# Fitting a nanobody to a helix and loop surface of ribosome-binding factor A

A binder for this site on ribosome-binding factor A, from the Patescibacteria group, faces a mixed chemical problem. Helices present charged and polar side chains, a loop exposes its backbone, and nearby strands offer nonpolar leucines. Covering such a surface means replacing the hydrogen bonds that its polar groups make with water while also matching its shape.

The target sequence, possibly one domain of the protein, is: MSRMEQVNELLRGELANLISREITLDNGLITIIYVKCSPNLNQATVGISVLPETMSGTALRALRKHSSGFSGILKKKISLKFIPKFRWVVDSQERYAVEIDNAINEINKRDD

The starting nanobody is: EVQLVESGGGLVQAGGSLRLSCVASGITIRNRQIAWYRQPPGNERDWVATINGRITAYADSVKGRFTVSRDNAKNTLYLQMNSLEPEDTATYYCWDQANRIWGQGTLVTVSS

Predicted complex (target, then binder):
Amino acid sequence: MSRMEQVNELLRGELANLISREITLDNGLITIIYVKCSPNLNQATVGISVLPETMSGTALRALRKHSSGFSGILKKKISLKFIPKFRWVVDSQERYAVEIDNAINEINKRDD
Amino acid sequence: EVQLVESGGGLVQAGGSLRLSCVASGITIRNRQIAWYRQPPGNERDWVATINGRITAYADSVKGRFTVSRDNAKNTLYLQMNSLEPEDTATYYCWDQANRIWGQGTLVTVSS
């Protein structure tokens, strides 16, 4: 695994930890699909999935609002010399797969 | 006062299964974002899975093996863990993001 792939995977895991810990959407959920750092490591594109997709705008606003806070936490937690600036992008392909699984589970488990 | 209490941890052989419970009090878990995290020995807490309303998401390392479900009548969240591996050894915690409350944790040890 290349150094850049190692950084991408580290950030993906750490951002998943932070998103689940720090962000709540009203009846929505954000998951990370990928992280891709630029070659000079000053920027990272973070592909996200948002369920339901109608919450995508709200999710992006929440992520952008938290970006500097996430960077501050990561600077203290991990040994990278600097933390790239995050660029959040919605990736709708993975969203469809997750929604299908959730719909099947809800049909089988509805008991309210 | 909000409280989360995990249980169901124990010693299990690799390939085995275990079901964890997270009983909530002071809140109703219906339509609420609650997450499972785990802390391997000597490491920090890592995200495992989140449920928000009827929507679920999983870390890649547990997809297909772990399932989150909810019993609203018992105000309880479950984590069904199948095909356990030694790398799943950790203390497992519930996290309620809205109140920023952790449970006390339940230890899962997977022996090879």
């Amino acid at each position: 695994m290349s150094r850049m792939e190692q950084v991408n995977e580290l950030l993906r895991g750490e951002l998943a930890n932070l998103i689940s810990r720090e962000i709540t959407l009203d009846n929505g959920l954000i998951t990370i699909i990928y992280v891709k750092c630029s070659p000079n490591l000053n920027q990272a594109t973070v592909g996200i999935s948002v369920l339901p997709e109608t919450m995508s705008g709200t999710a992006l606003r929440a992520l952008r609002k938290h970006s500097s806070g996430f960077s501050g936490i990561l600077k203290k937690k991990i040994s990278l010399k600097f933390i790239p600036k995050f660029r959040w992008v919605v990736d709708s392909q993975e969203r469809y797969a997750v929604e299908i699984d959730n719909a099947i589970n809800e049909i089988n488990k509805r008991d309210d | 006062e909000v409280q989360l209490v995990e249980s169901g941890g124990g010693l299990v052989q690799a390939g085995g299964s275990l079901r964890l419970s997270c009983v909530a009090s002071g809140i109703t878990i219906r339509n609420r974002q609650i997450a499972w995290y785990r802390q391997p020995p000597g490491n920090e807490r890592d995200w495992v899975a989140t449920i928000n309303g009827r929507i679920t998401a999983y870390a890649d390392s547990v997809k297909g093996r772990f399932t989150v479900s909810r019993d609203n009548a018992k105000n309880t969240l479950y984590l069904q863990m199948n095909s356990l591996e030694p790398e799943d050894t950790a203390t497992y915690y519930c996290w309620d993001q809205a109140n920023r409350i952790w449970g006390q944790g339940t230890l899962v040890t997977v022996s090879s």

All structures and binding outcomes here are computed predictions, and none is measured experimentally. Residues are numbered sequentially along each chain, without an antibody numbering scheme.

In the starting model, the binder's framework residues Tyr37 and Trp47 lie against the target helix carrying Asn17, Ser20 and Arg21. Of the binder's three variable loops, CDR2 covers target Leu29 and Leu51, while CDR1 and CDR3 meet the stretch from Arg21 to Thr24. Each step applies changes chosen by a script to the running best, initially this starting design.

## 1. N52G+T56L+Q97E

It would seem that N52G+T56L+Q97E leaves predicted affinity far lower, and the starting design stays. Before the change, binder Asn52 hydrogen-bonds to the target backbone at Leu25 and Gly28, Gln97 bonds to the backbone of target Glu22, and Thr56 is peripheral. The variant cannot be placed reliably, but losing the asparagine amide and bringing a negative charge near Glu22 are both plausible costs.

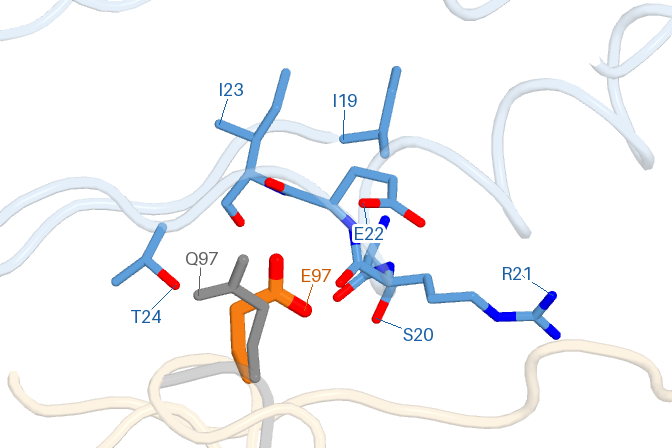
Q97E is overlaid on the earlier pose near target Glu22 and Thr24, with the old side chain gray, the new one orange and target residues blue. Dashes in these pictures mark polar contacts in a single prediction; the text goes by what most predictions agree on, which may be fewer bonds.

## 2. R54D+A57L+W95D

For predicted binding, R54D+A57L+W95D is very harmful. In the running best, binder Trp95 rests against target Arg21 and bonds to its backbone, Arg54 pairs with target Glu106, and Ala57 grazes target Leu29 and Thr31. No dependable complex emerges. Removing the indole or crowding position 57 could be responsible, and the charge reversal cannot be judged separately.

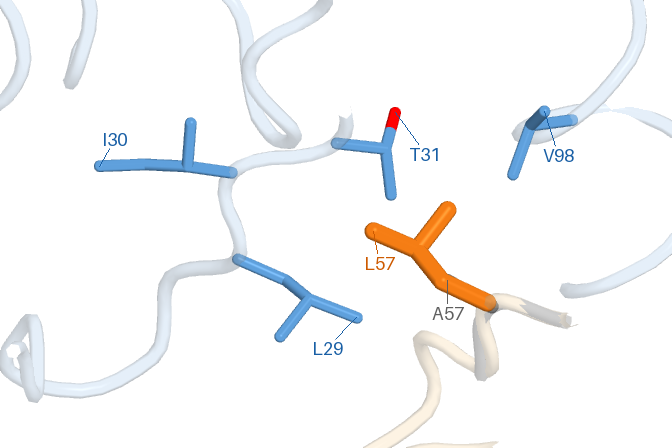
A57L is overlaid on the earlier pose beside target Leu29, Ile30 and Thr31.

## 3. I34M+I55L

The I34M+I55L variant is predicted to bind more tightly than the running best, and replaces it. Binder Leu55 keeps the isoleucine's contacts with target Leu29 and Leu51 and adds Gly28, suggesting that branching farther from the backbone suits this nonpolar patch. Binder Gln97 also gains a hydrogen bond to the backbone of target Arg21 and loses its bond to Thr24. Position 34 has no steady target contact before or after, although an indirect contribution remains possible.

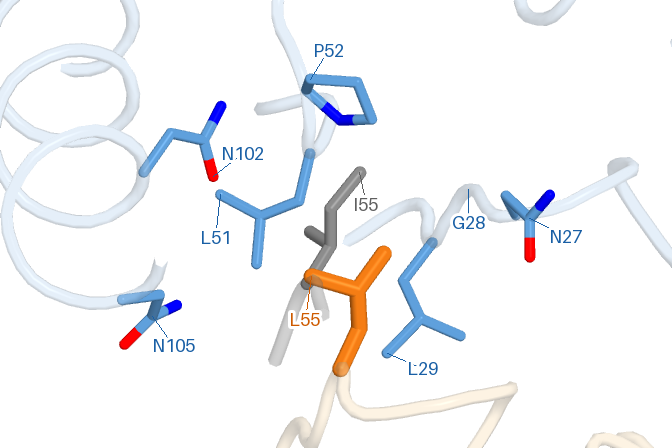
I55L is shown with target Gly28, Leu29 and Leu51.

## 4. T50A+A57V+Q97R

The affinity of T50A+A57V+Q97R is estimated to be far lower than that of the running best. Alanine removes the hydroxyl through which binder Thr50 bonds to target Ser20, and valine adds bulk beside target Leu29 and Thr31. Arg97 replaces a glutamine bonded to the backbone of target Arg21 and might be repelled there. Without a reliable pose, these explanations remain conjecture.

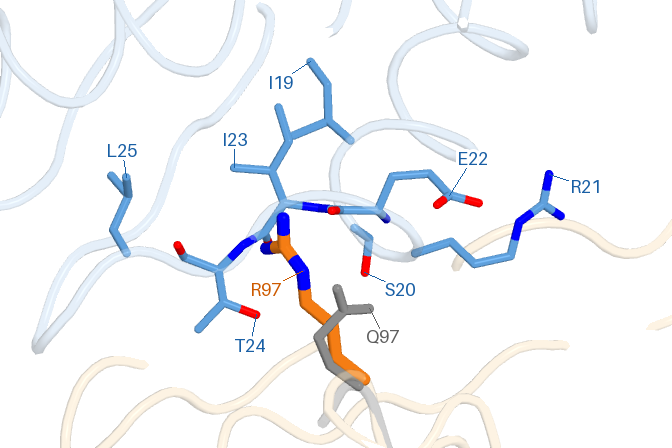
Q97R is overlaid on the earlier pose near target Arg21, Glu22 and Thr24.

## 5. L55Y+T56S

Swapping in L55Y+T56S is expected to leave the nanobody about as good a binder, so the running best is retained. Binder Tyr55 covers target Gly28, Leu29 and Leu51, as leucine does, and also reaches Asn27 and Pro52. Binder Ser56 only brushes target Leu29. The patch apparently has room for an aromatic ring, but the broader contact brings no evident gain in this pairing.

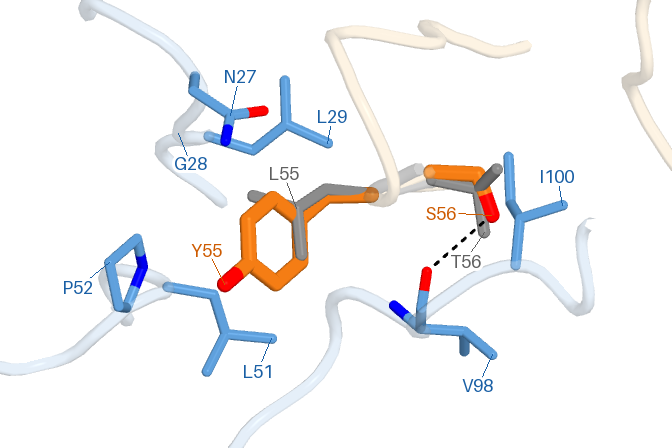
L55Y+T56S is shown near target Asn27, Leu29, Leu51 and Pro52, with the old binder overlaid on the new pose.

## 6. Q33A+N52S+R54K

What is modeled here is Q33A+N52S+R54K, and it appears to impair binding severely. Binder Gln33 ordinarily bonds to the target backbone at Ser20 and Ile23, and Asn52 at Leu25 and Gly28. The variant has no trustworthy placement, perhaps because alanine cannot make these bonds and serine is too short. Binder Arg54 no longer has a steady target contact in the running best, making its replacement a less likely cause.

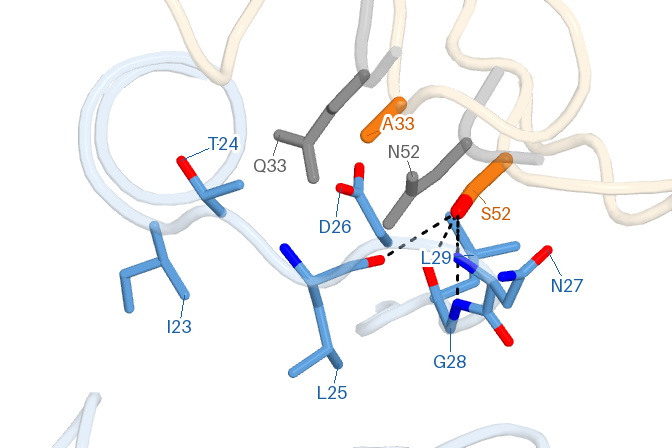
Q33A+N52S is shown along the target segment from Ile23 to Leu29.

## 7. R54K+T56Y+R100G

It would seem that R54K+T56Y+R100G leaves computed affinity much lower. Glycine removes the salt bridge from binder Arg100 to target Glu22 and may loosen CDR3, while tyrosine adds a large ring where Thr56 only skims target Leu29 and Leu51. Either could matter more than the conservative change at position 54, but the binding geometry is unresolved.

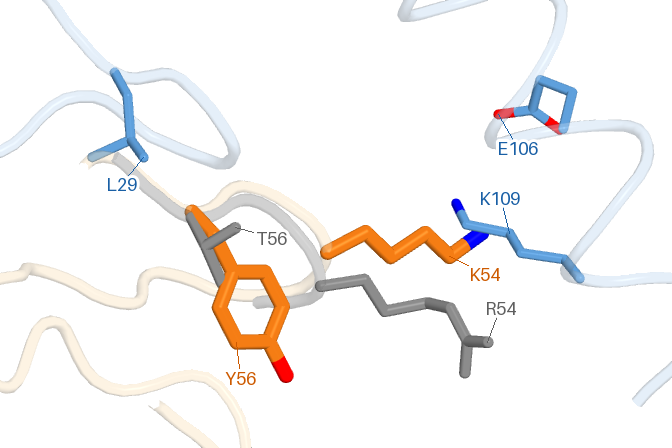
R54K+T56Y is overlaid on the earlier pose with target Leu29, Glu106 and Lys109.

## 8. T50N+L55Y

For modeled binding, T50N+L55Y is strongly detrimental, and no convincing pose is found. Because Tyr55 is tolerated in step 5, suspicion falls on position 50. Binder Thr50 both hydrogen-bonds to target Ser20 and lies against Leu29, a dual role that the longer, more polar asparagine may be unable to fill.

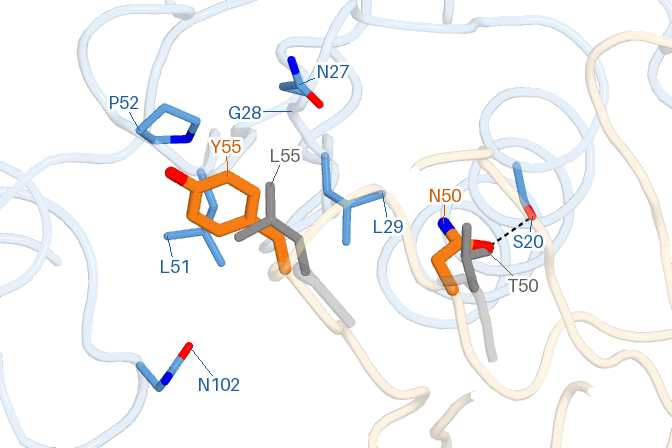
T50N+L55Y is shown with target Ser20, Leu29 and Leu51.

## 9. L55S+R100N

The L55S+R100N variant is predicted to bind far less tightly than the running best. Serine offers little of the nonpolar surface that binder Leu55 lays over target Leu29 and Leu51, and neutral Asn100 cannot keep the salt bridge to target Glu22. The complex is too uncertain to show which loss matters more.

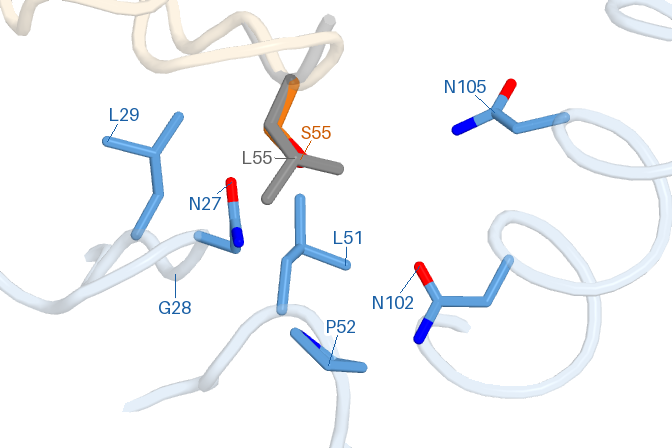
L55S is overlaid on the earlier pose near target Gly28, Leu29 and Leu51.

## 10. A35K+N52H+R54M

The affinity of A35K+N52H+R54M is estimated to fall far below that of the running best. Binder Ala35 sits just within reach of target Ser20, where a long, charged lysine may not fit. Histidine may also miss the bonds that Asn52 makes to the target loop, whereas position 54 has no steady contact to lose. No reliable structure is available to check either inference.

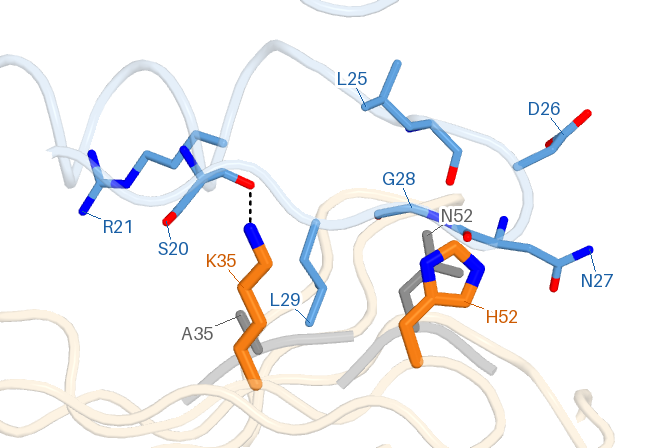
A35K+N52H is shown with target Ser20, Leu25 and Gly28.

## 11. R54Y+R100G

Swapping in R54Y+R100G is expected to make the nanobody a much weaker binder, with no settled pose. Of the replaced arginines, only Arg100 steadily engages the target, at Glu22. Glycine at position 100 is shared with step 7, which suggests that a side chain is needed here, although neither step isolates it.

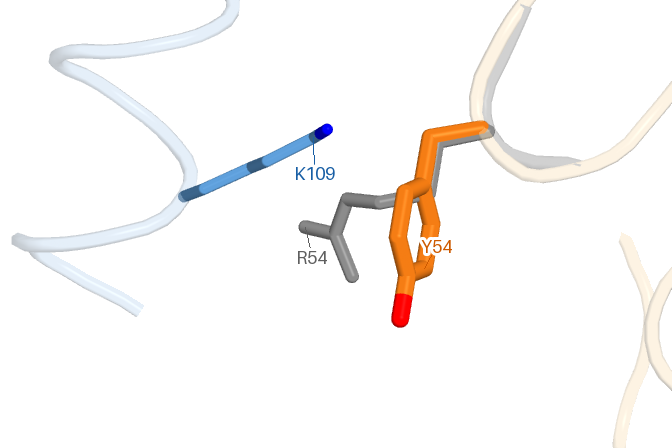
R54Y is overlaid on the earlier pose with target Lys109.

## 12. R54D+Q97P+R100Y

Modeled together, R54D+Q97P+R100Y appears to enhance binding, and the variant becomes the running best. Binder Pro97 gives up the glutamine's bond to the backbone of target Arg21 and sits against Thr24. Binder Tyr100 replaces the salt bridge to target Glu22 with a hydrogen bond and close packing, and framework Asp46 gains a bond to target Asn17. Proline may stiffen CDR3 while tyrosine supplies both surface and a polar partner. Binder Asp54 makes no steady target contact.

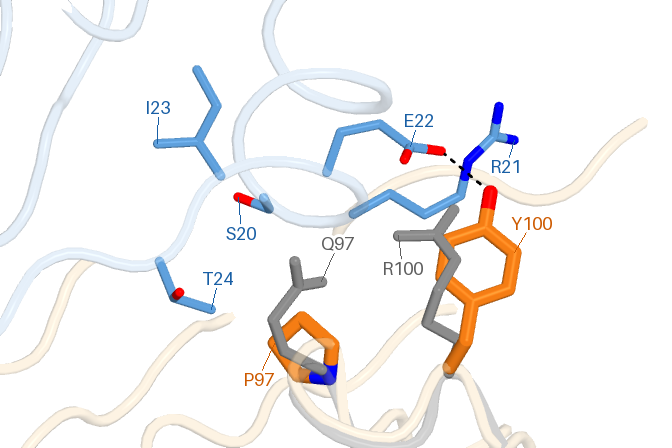
Q97P+R100Y is shown with target Arg21, Glu22 and Thr24.

## 13. P97Q+Y100R

It would seem that P97Q+Y100R leaves predicted affinity lower. This reversal restores the binder's bond to the backbone of target Arg21 and its salt bridge to Glu22, but binder Tyr37 no longer rests against Arg21, and Asp46 loses its bond to target Asn17. Since Asp54 is present in both designs, the comparison supports Pro97 and Tyr100 as a pair, and both are kept.

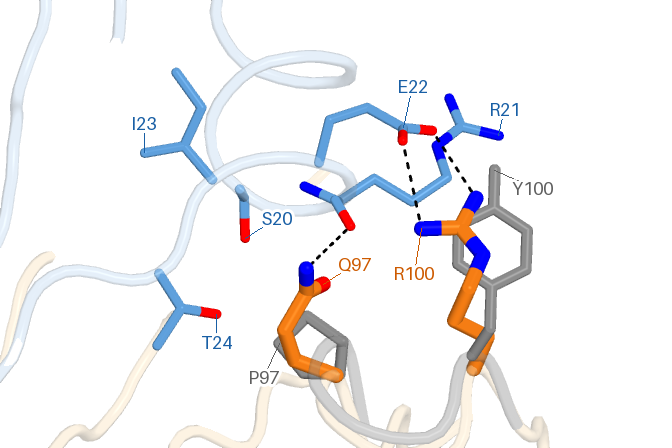
P97Q+Y100R is shown along the target segment from Ser20 to Thr24.

## 14. L55V+A57N

For predicted binding, L55V+A57N is highly damaging. The shorter valine may fail to span target Gly28, Leu29 and Leu51 as binder Leu55 does. Asparagine meanwhile introduces a larger, polar group where Ala57 lightly meets target Leu29 and Thr31. The variant's placement is too doubtful to distinguish these possibilities.

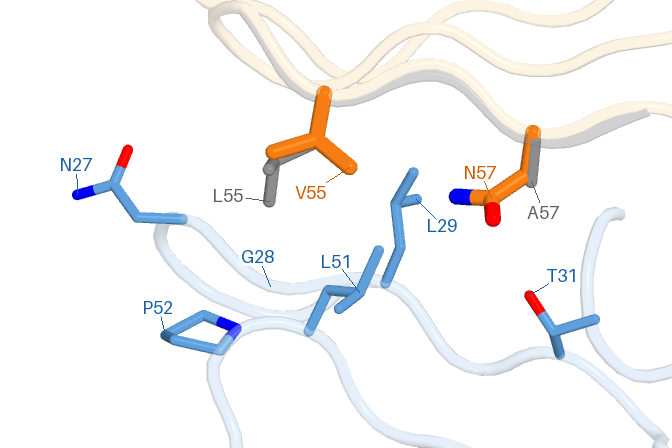
L55V+A57N is overlaid on the earlier pose near target Leu29, Thr31 and Leu51.

## 15. W95N+P97Y

The W95N+P97Y variant is computed to bind much less tightly than the running best, and lacks a credible pose. Asparagine cannot reproduce the broad face that binder Trp95 presents to target Arg21, and tyrosine replaces the compact proline beside target Thr24. Together with step 2, this suggests that the tryptophan matters, although other changes accompany its loss each time.

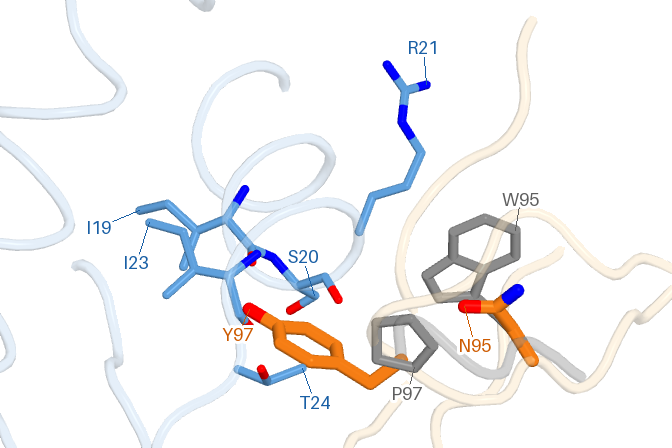
W95N+P97Y is overlaid on the earlier pose near target Arg21, Ile23 and Thr24.

## 16. P97A+Y100R

The affinity of P97A+Y100R is estimated to be lower than that of the running best. Binder Ala97 scarcely reaches target Thr24, and Arg100 resumes the salt bridge to target Glu22. Binder Trp95 loses its bond to the backbone of target Arg21, although Tyr37 gains one to target Ser20. As in step 13, the charge pair apparently does not compensate for the fit of proline and tyrosine together.

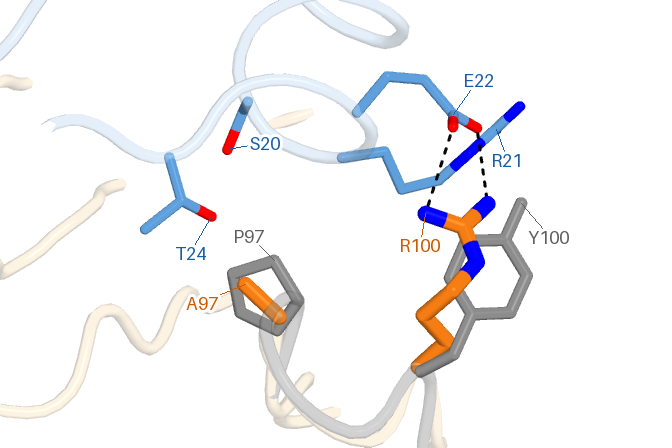
P97A+Y100R is shown with target Arg21, Glu22 and Thr24.

## 17. Q33S+Y100K

Swapping in Q33S+Y100K is predicted to leave a far weaker binder. Serine is probably too short to replace binder Gln33, which bonds to the backbone of target Ile23 and lies against Thr24. Lysine could pair with target Glu22 but lacks the tyrosine ring. The new contacts cannot be read with confidence.

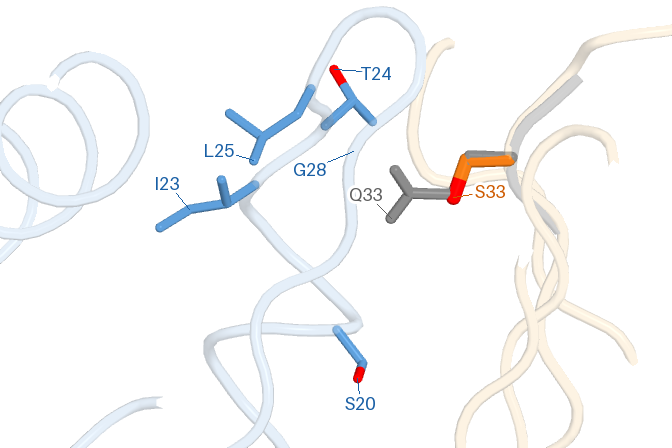
Q33S is overlaid on the earlier pose near target Ser20, Ile23 and Thr24.

## 18. L55H+T56W

What is modeled in this case is L55H+T56W, and it appears to impair binding greatly. Binder His55 retains contact with target Leu29 and Leu51 and exchanges Gly28 for Pro52, while Trp56, like threonine before it, only grazes Leu29. These modest differences do not explain so large a decline, although a polar imidazole may be a poor match for the leucines.

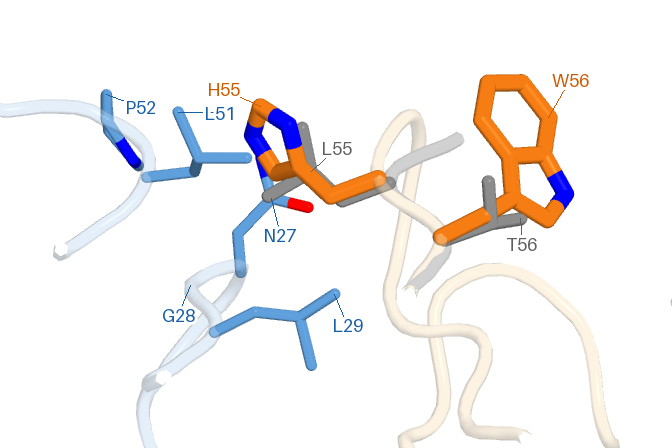
L55H+T56W is shown with target Gly28, Leu29, Leu51 and Pro52.

## 19. N52F+L55M+Y100V

It would seem that N52F+L55M+Y100V leaves predicted affinity far lower, with no well-defined complex. Phenylalanine cannot make the side-chain bonds of binder Asn52 to target Leu25 and Gly28, and valine cannot make that of Tyr100 to target Glu22. These losses look more serious than placing another nonpolar residue at position 55, but the effects are not separated.

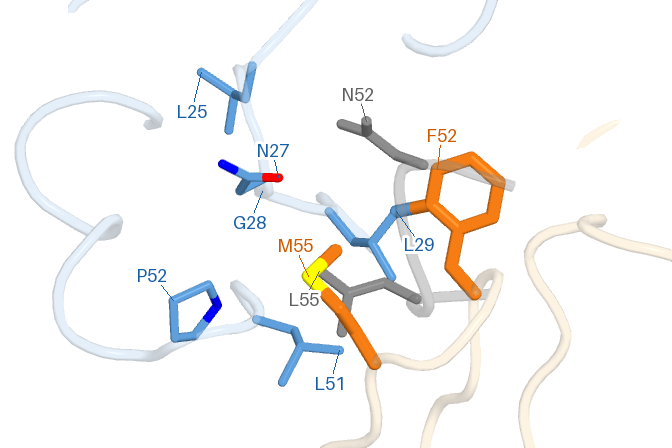
N52F+L55M is shown with target Leu25, Gly28, Leu29 and Leu51.

## What the target asks of a binder

The best design overall comes from step 12. It carries I34M+R54D+I55L+Q97P+R100Y and is predicted to bind far better than the starting nanobody, with a confidently modeled interface.

Its sequence is: EVQLVESGGGLVQAGGSLRLSCVASGITIRNRQMAWYRQPPGNERDWVATINGDLTAYADSVKGRFTVSRDNAKNTLYLQMNSLEPEDTATYYCWDPANYIWGQGTLVTVSS

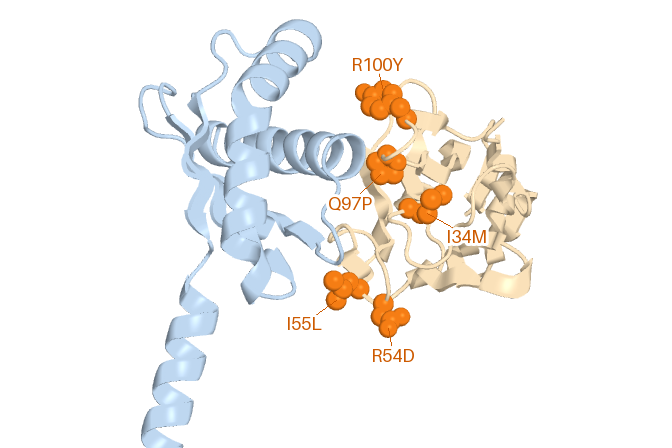
The final complex is shown with the target pale blue, the binder pale orange and the side chains that differ from the start as orange spheres.

The framework carries much of the modeled interface. Binder Tyr37, Arg45, Asp46 and Trp47 gather around target Asn17, and Trp102 lies against target Arg21. Binder Glu44 and Asp60 form salt bridges with target Lys77 and Arg12, respectively. None of these positions is varied, so their importance is inferred from contacts alone.

For the polar part of the site, the predictions favor side chains with the reach and geometry to satisfy its hydrogen-bonding groups. Binder Gln33 and Asn52 offer amides to the loop backbone, Thr50 offers a small hydroxyl-bearing side chain to target Ser20, and Trp95 offers an indole to target Arg21. In CDR3, compact Pro97 beside target Thr24 and aromatic Tyr100 beside target Glu22 are jointly preferred to the tested pairs that form a salt bridge.

Over target Leu29 and Leu51, the predictions favor leucine at binder position 55, introduced together with Met34, while tyrosine does about as well alongside Ser56. Binder position 54 needs no positive charge in the final design. The predictions disfavor combinations that remove the hydrogen-bonding side chains, put a small or more polar residue at 55, put glycine at 100, or add bulk at 35, 56 or 57. Because every step combines changes, these cautions are firmer for the combinations than for any single substitution.